The target is a bacterial CRM domain-containing protein: MKPAQRAYLRRLAHPLPVTVMIGKNGLTEGILAKIEQELNAHELIKVRFLDHKDMKQSLTETIVSETGADLVAIIGHTAILFRQHADPTQRKIQV

The starting minibinder is: SIEEAAARELGKLFKAADRLVNRYEAGEITAKQLYRKLDREIRKFFKKMNKILGGGPKELRRATYRVVFLILLYVFERADAHAEAQQ

Here is the predicted structure of the unmutated complex.
């Protein structure tokens, strides 16, 4: 992902709500499934660390690897993830 | 082979993670220390794996990082069970 694309996505993500939260149970199969679901539905999502902030770097890299998403940014305790639909006709965000 | 190298590094990561959660269950470190130290071990693993797997098959990279996810589940499950037992 090029710097200009990353900057654009970060601006686009600014007004978006957090739709996935990582709590005391950490990165579970359920959380990973929810992240997949949100990426499929919205392409650009926010994941917030309510717990395990000490692990946000490792957990974010694991999420990126498992989902094939791009990491747009980590801002405070929120990771912004992007995964464009594989089908060009279903893409909502152009980069 | 790169598969054997990846398996060795995964083994080292699991052993490090297992030792950390054992120390946490024994009361030797706090939950915060457990997760901070585990994060450091995983990030060190990712740096080494990026070198080993950089030009290698995407499937091997994905399979390797899937095991990292399973190691994380292992630690979270044990740590959560311990915390609940303390309540």
């Amino acid at each position: 992902m090029k710097p200009a694309q990353r900057a654009y996505l970060r601006r686009l993500a600014h007004p978006l709500p957090v739709t996935v939260m990582i709590g005391k149970n950490g990165l579970t199969e359920g959380i990973l499934a929810k992240i997949e679901q949100e990426l499929n539905a919205h392409e650009l999502i926010k994941v917030r660390f309510l717990d395990h902030k000490d692990m946000k770097q490792s957990l974010t890299e694991t999420i990126v690897s498992e989902t094939g998403a791009d990491l747009v940014a980590i801002i405070g305790h929120t990771a912004i993830l992007f995964r464009q639909h594989a089908d060009p006709t279903q893409r909502k965000i152009q980069v | 082979s790169i598969e054997e190298a990846a398996a060795r590094e995964l083994g080292k990561l699991f052993k490090a993670a297992d030792r950390l959660v054992n120390r946490y269950e024994a009361g030797e470190i706090t939950a915060k220390q457990l997760y901070r130290k585990l994060d450091r071990e995983i990030r060190k693993f990712f740096k080494k794996m990026n070198k080993i797997l950089g030009g290698g098959p995407k499937e091997l990279r994905r399979a390797t990082y899937r095991v990292v996810f399973l190691i994380l589940l292992y630690v979270f499950e044990r740590a959560d069970a311990h915390a609940e037992a303390q309540q």

Every structure and outcome here is a computed prediction, with nothing measured in a lab.

Problem: Is changing the binder's Lys32 to Arg and Tyr35 to Phe a gain or a loss for binding?

Solution: Seemingly neither; the prediction is a wash. Phe35 keeps tyrosine's contacts with target His52 and Met55, suggesting the hydroxyl is dispensable, while the salt bridge to target Asp54 fades. The start remains the incumbent, our best design so far.

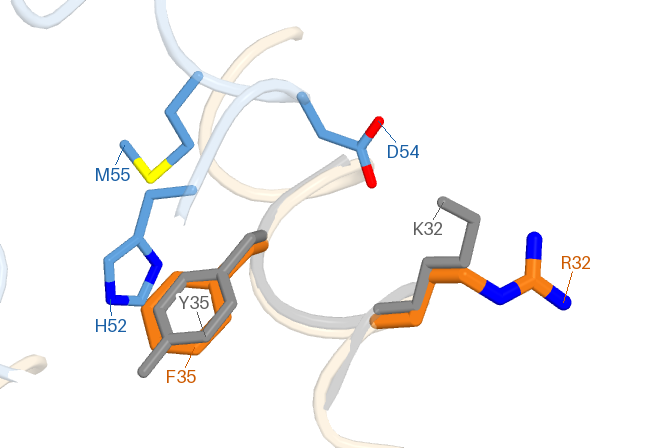
Lys32 to Arg and Tyr35 to Phe, with old side chains gray, new ones orange, and target His52, Asp54 and Met55 blue. Only one of the repeated predictions is pictured each time, with dashes for its possible hydrogen bonds; a bond that most other predictions lack is treated as absent in the text.

Problem: Which bin takes binder Phe76 to Tyr: stronger, weaker or no change?

Solution: Predicted far weaker. Phe76 lies against target Gly26, Leu27, His52, Met55 and Leu59; tyrosine keeps only Gly26 and His52. Its hydroxyl probably fits poorly in this largely nonpolar site.

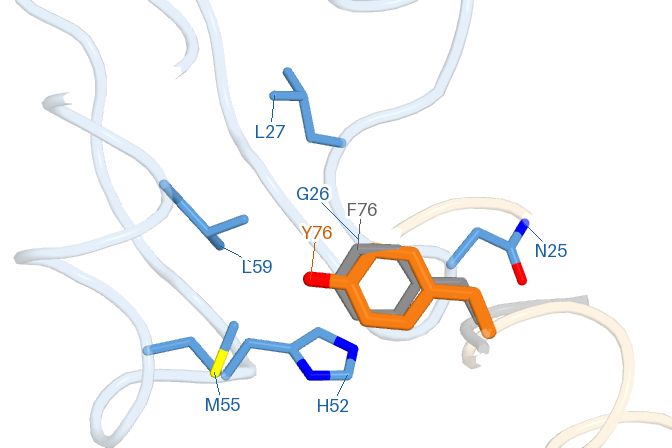
Phe76 to Tyr beside target Gly26, Leu27, His52, Met55 and Leu59.

Problem: If I change binder Leu73 to Ile, does binding go down?

Solution: No, predicted binding holds steady. The side chain trades target Thr28 for neighboring Glu29, apparently an even exchange, and the incumbent stays.

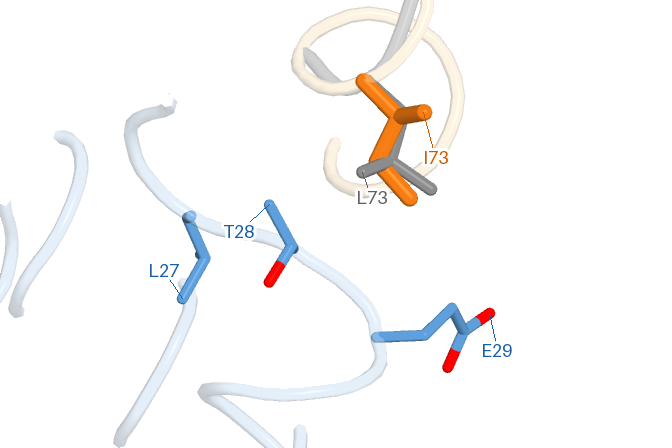
Leu73 to Ile beside target Leu27, Thr28 and Glu29.

Problem: Evaluate binder Lys32 to Arg alone: better, worse or equivalent?

Solution: Equivalent, as modelled. Either positive side chain forms a salt bridge with target Asp54, and the replacement is not kept.

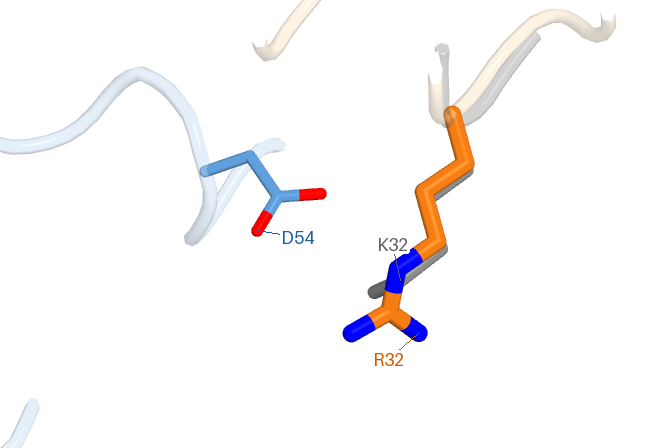
Lys32 to Arg beside target Asp54.

Problem: Would changing its Tyr65 to Asn and Phe76 to His hurt the binder's grip?

Solution: Yes, predicted binding weakens sharply. Asn65 adds a hydrogen bond to target Ser65, which tyrosine already touched. His76 hydrogen-bonds to the target backbone at Lys24 and Asn25 but abandons phenylalanine's contacts. New polar bonds seem poor compensation for nonpolar packing, though this candidate cannot apportion the blame.

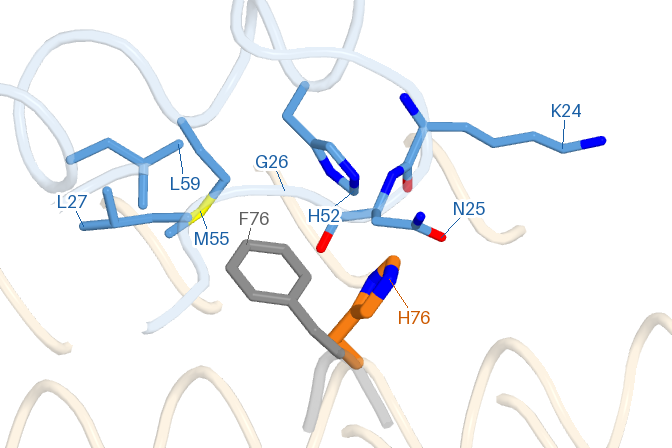
Phe76 to His beside target Lys24, Asn25, Leu27 and His52.

Problem: Should we consider binder Asp39 to Gln a downgrade from the incumbent?

Solution: Yes, a large predicted downgrade. Asp39 touches target Asp54 and Met55 and hydrogen-bonds with target Ser58. The longer, neutral glutamine yields no reliable bound arrangement, perhaps because it cannot reproduce those bonds.

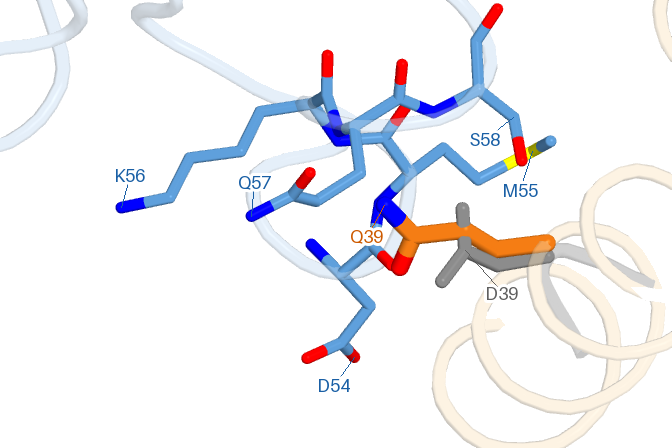
Asp39 to Gln, overlaid on the incumbent's pose, beside target Asp54, Met55 and Ser58.

Problem: In your view, is binder Asp39 to Thr a gain or a loss?

Solution: A heavy predicted loss. Again the binder cannot be placed with confidence. Threonine can hydrogen-bond, but its branched side chain may lack the reach or charge that suits aspartate to target Ser58.

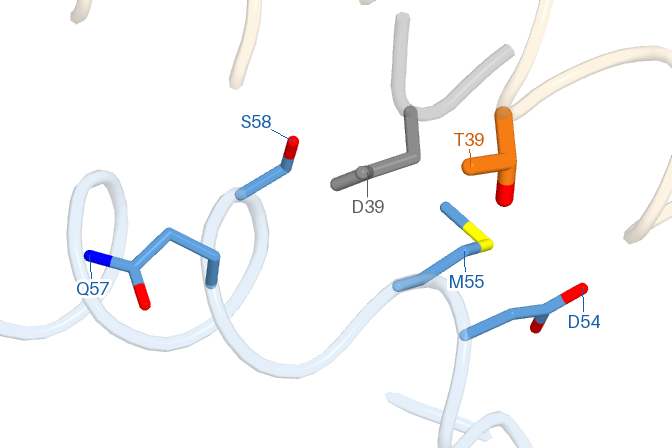
Asp39 to Thr beside target Asp54, Met55 and Ser58.

Problem: Where would you sort binder Phe69 to Ala: stronger, weaker or unchanged?

Solution: Predicted weaker. The ring spans target Leu27, Thr28, Glu29, Leu32, Thr62 and Glu66, a patch alanine only grazes. Other packing appears, but salt bridges from binder Lys32 to target Asp54 and binder Arg66 to target Glu29 disappear.

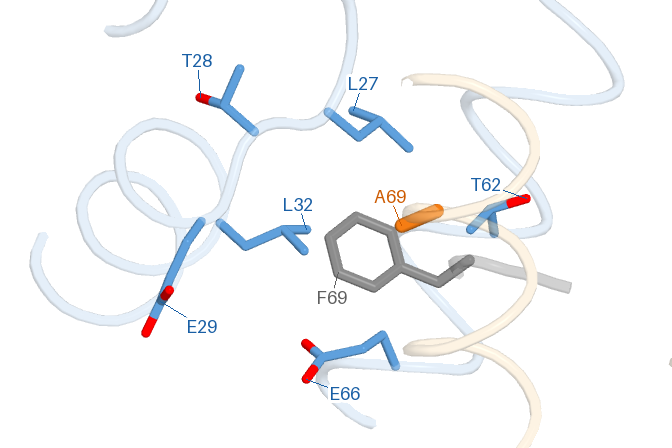
Phe69 to Ala beside target Leu27, Leu32, Thr62 and Glu66.

Problem: So if I introduce Ile42 to Leu in the binder, does binding drop?

Solution: No, predicted binding rises, and this candidate becomes the incumbent. Both isomers rest on target Ser58. Binder Phe46 now reaches that serine too, and binder Arg66 packs against target Glu66, although binder Asp39 loses some contacts. Leucine's different branching may let the helices settle more comfortably.

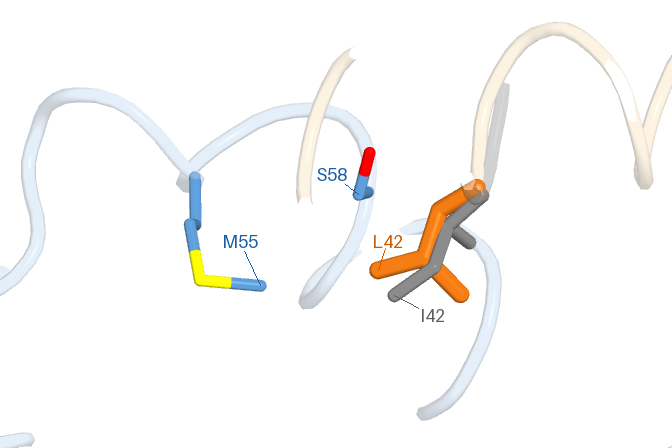
Ile42 to Leu beside target Met55 and Ser58.

Problem: Evaluate binder Tyr65 to Arg: better, worse or equivalent?

Solution: Far worse, by prediction. Arginine still touches target Ser65 and adds a hydrogen bond to its backbone, but the packing just gained by binder Phe46 and Arg66 vanishes. A ring may support this region better than a flexible, charged chain.

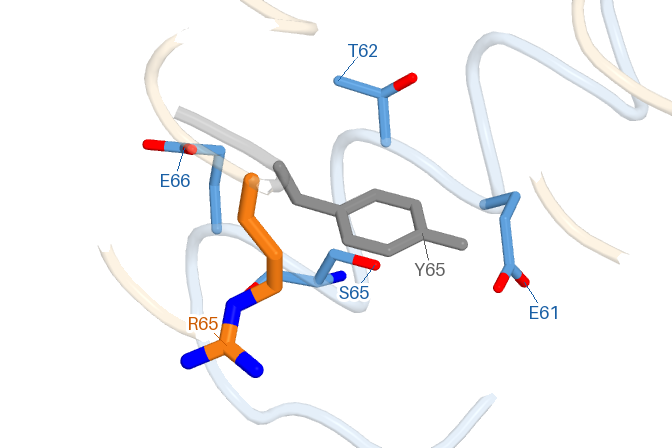
Tyr65 to Arg beside target Glu61, Thr62, Ser65 and Glu66.

Problem: Would binder Tyr35 to Gln loosen the hold on the target?

Solution: Yes, modelled binding weakens greatly. Glutamine still meets target His52 and Met55, so its partners alone do not explain the drop. Since phenylalanine is tolerated here, a broad aromatic face probably matters.

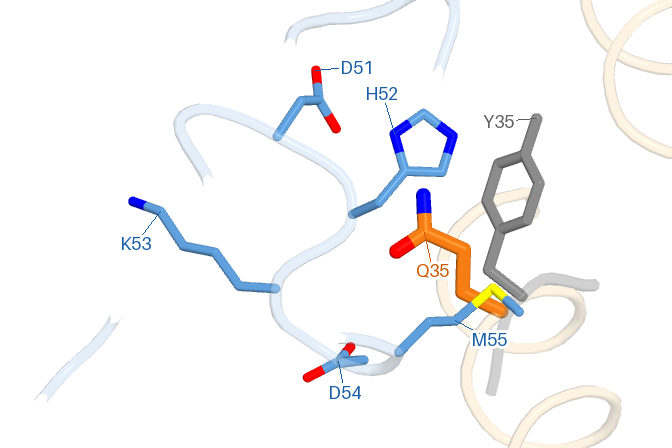
Tyr35 to Gln beside target His52 and Met55.

Problem: Is a binder with Phe46 to Leu and Arg61 to Tyr a downgrade?

Solution: Yes, a steep predicted downgrade. Leu46 keeps target Glu61 but loses Ser58, while binder position 61 only brushes target Ser65 before and after. Lost ring packing is a plausible cause, but neither replacement is tested alone.

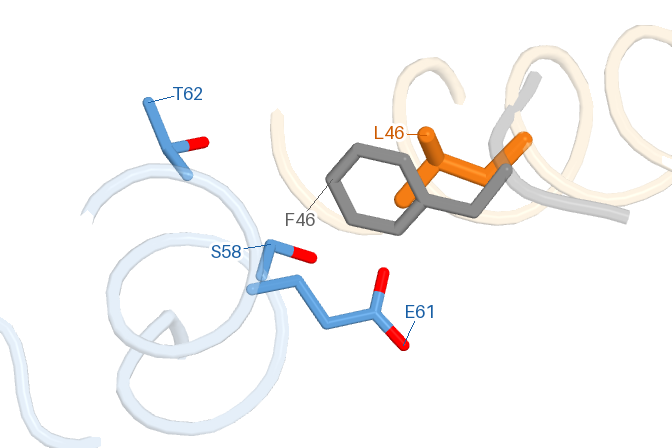
Phe46 to Leu beside target Ser58, Glu61 and Thr62.

Problem: Would you call binder Lys32 to Tyr a gain or a loss?

Solution: Seemingly neither; predicted binding is about level, so the incumbent stands. Lysine by now scarcely reaches target Asp54, and tyrosine does likewise, suggesting a peripheral position.

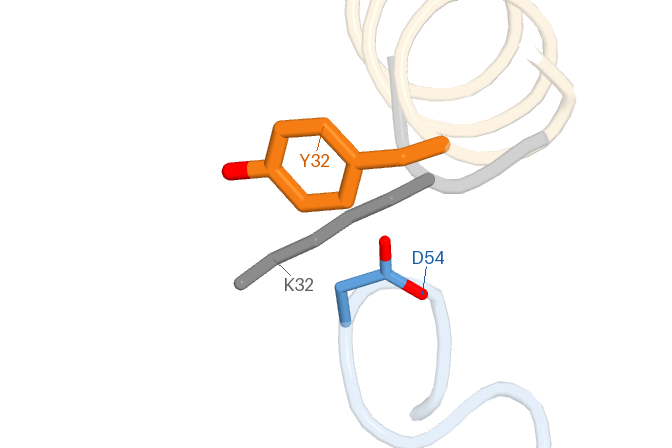
Lys32 to Tyr beside target Asp54.

Problem: Does binder Tyr65 to Phe belong under stronger, weaker or no change?

Solution: No change is predicted, and tyrosine stays. Either ring lies against target Ser65. Set beside the arginine result, this suggests the ring matters more than the hydroxyl.

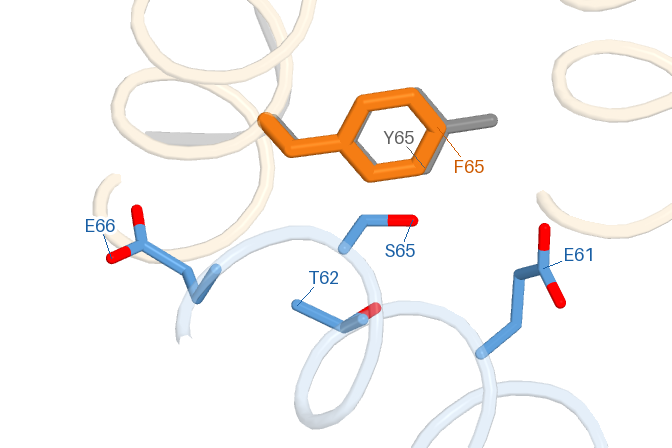
Tyr65 to Phe beside target Glu61, Thr62, Ser65 and Glu66.

Problem: If I combine Asp39 to Phe and Phe46 to Ala in the binder, does binding fall?

Solution: Yes, predicted binding falls drastically, leaving no trustworthy pose. Phenylalanine cannot supply aspartate's side-chain hydrogen bond to target Ser58, and alanine lacks the ring covering target Ser58 and Glu61. Either or both could be responsible.

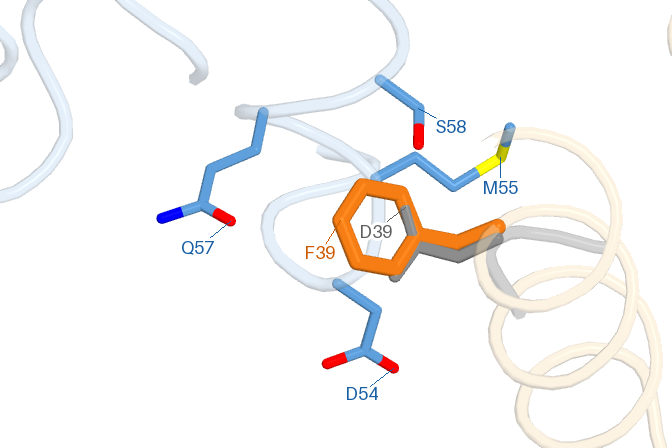
Asp39 to Phe, overlaid on the incumbent's pose, beside target Asp54, Met55 and Ser58.

Problem: Evaluate binder Lys47 to Arg with Phe69 to Ala: better, worse or equivalent?

Solution: Predicted better, so both join Leu42 in the incumbent. Neither residue at binder position 47 contacts the target consistently, and Ala69 gives up close packing against target Leu27, Thr28, Glu29 and Leu32. However, binder Arg62 now touches target Thr67 and Gly68 and hydrogen-bonds to the former's backbone, perhaps reflecting a shifted fit. Ala69 alone fares worse in the starting design, so the difference could involve Leu42, Arg47 or both.

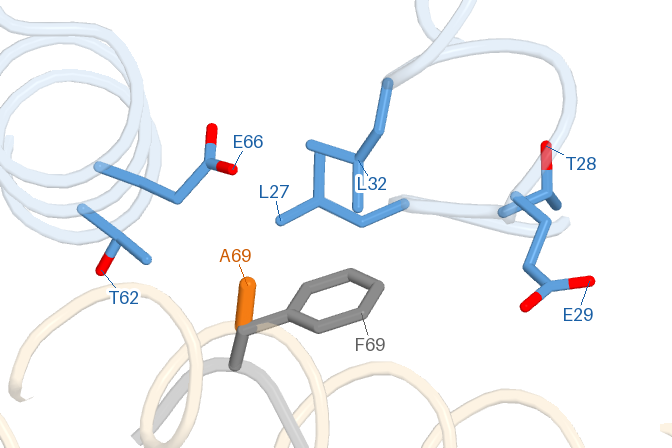
Phe69 to Ala beside target Leu27, Glu29, Leu32 and Thr62.

Problem: Would Leu73 to Ile hurt this binder's grip?

Solution: No, it improves predicted binding and is kept. In the incumbent, Leu73 reaches target Leu27, Thr28, Glu29 and Leu32, the patch binder Phe69 once covered. Isoleucine retains all but Leu32, so the contacts do not explain the gain. The same replacement is neutral in the starting design, showing that context matters.

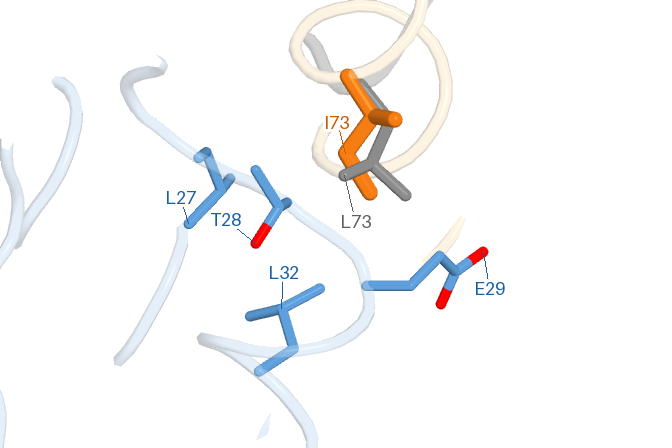
Leu73 to Ile beside target Leu27, Thr28, Glu29 and Leu32.

The best design carries Ile42 to Leu, Lys47 to Arg, Phe69 to Ala and Leu73 to Ile. It has a confidently modelled interface and is predicted to bind far better than the start.

Its sequence is: SIEEAAARELGKLFKAADRLVNRYEAGEITAKQLYRKLDRELRKFFRKMNKILGGGPKELRRATYRVVALILIYVFERADAHAEAQQ

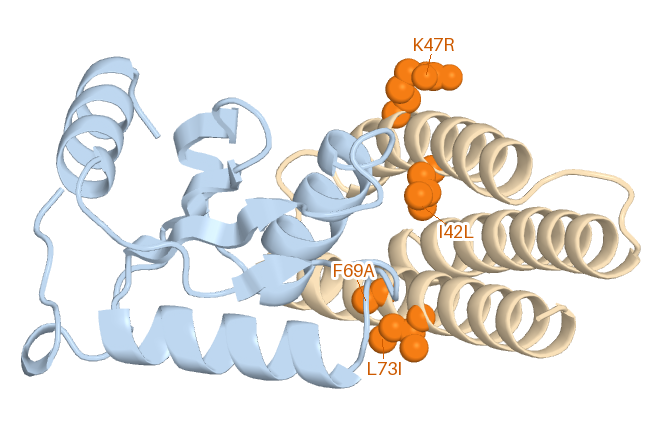
The final complex, with the target pale blue, the binder pale orange and the replaced side chains as orange spheres.

What, then, does this target want? The predictions favor two binder helices presenting mostly nonpolar side chains. They favor aromatic rings at binder position 35 against target His52 and Met55, at 65 against target Ser65, and probably at 46 against target Ser58 and Glu61. Binder Phe76 suits the site around target Leu27 and Leu59, while binder Asp39 and Leu42 supply a hydrogen bond and packing to target Ser58.

Binder Leu38, Val68, Leu72 and Ile73 complete the nonpolar face, with Ile73 and Ala69 favored only alongside the other retained replacements. Binder Arg61 and Arg66 pair with target glutamates, and binder Arg62 hydrogen-bonds to the target backbone. Binder position 32 tolerates variety. The predictions discourage replacing the binder's Asp39, adding polarity at 76, or trading the rings at 35 and 65 for flexible polar chains, even when a new hydrogen bond appears.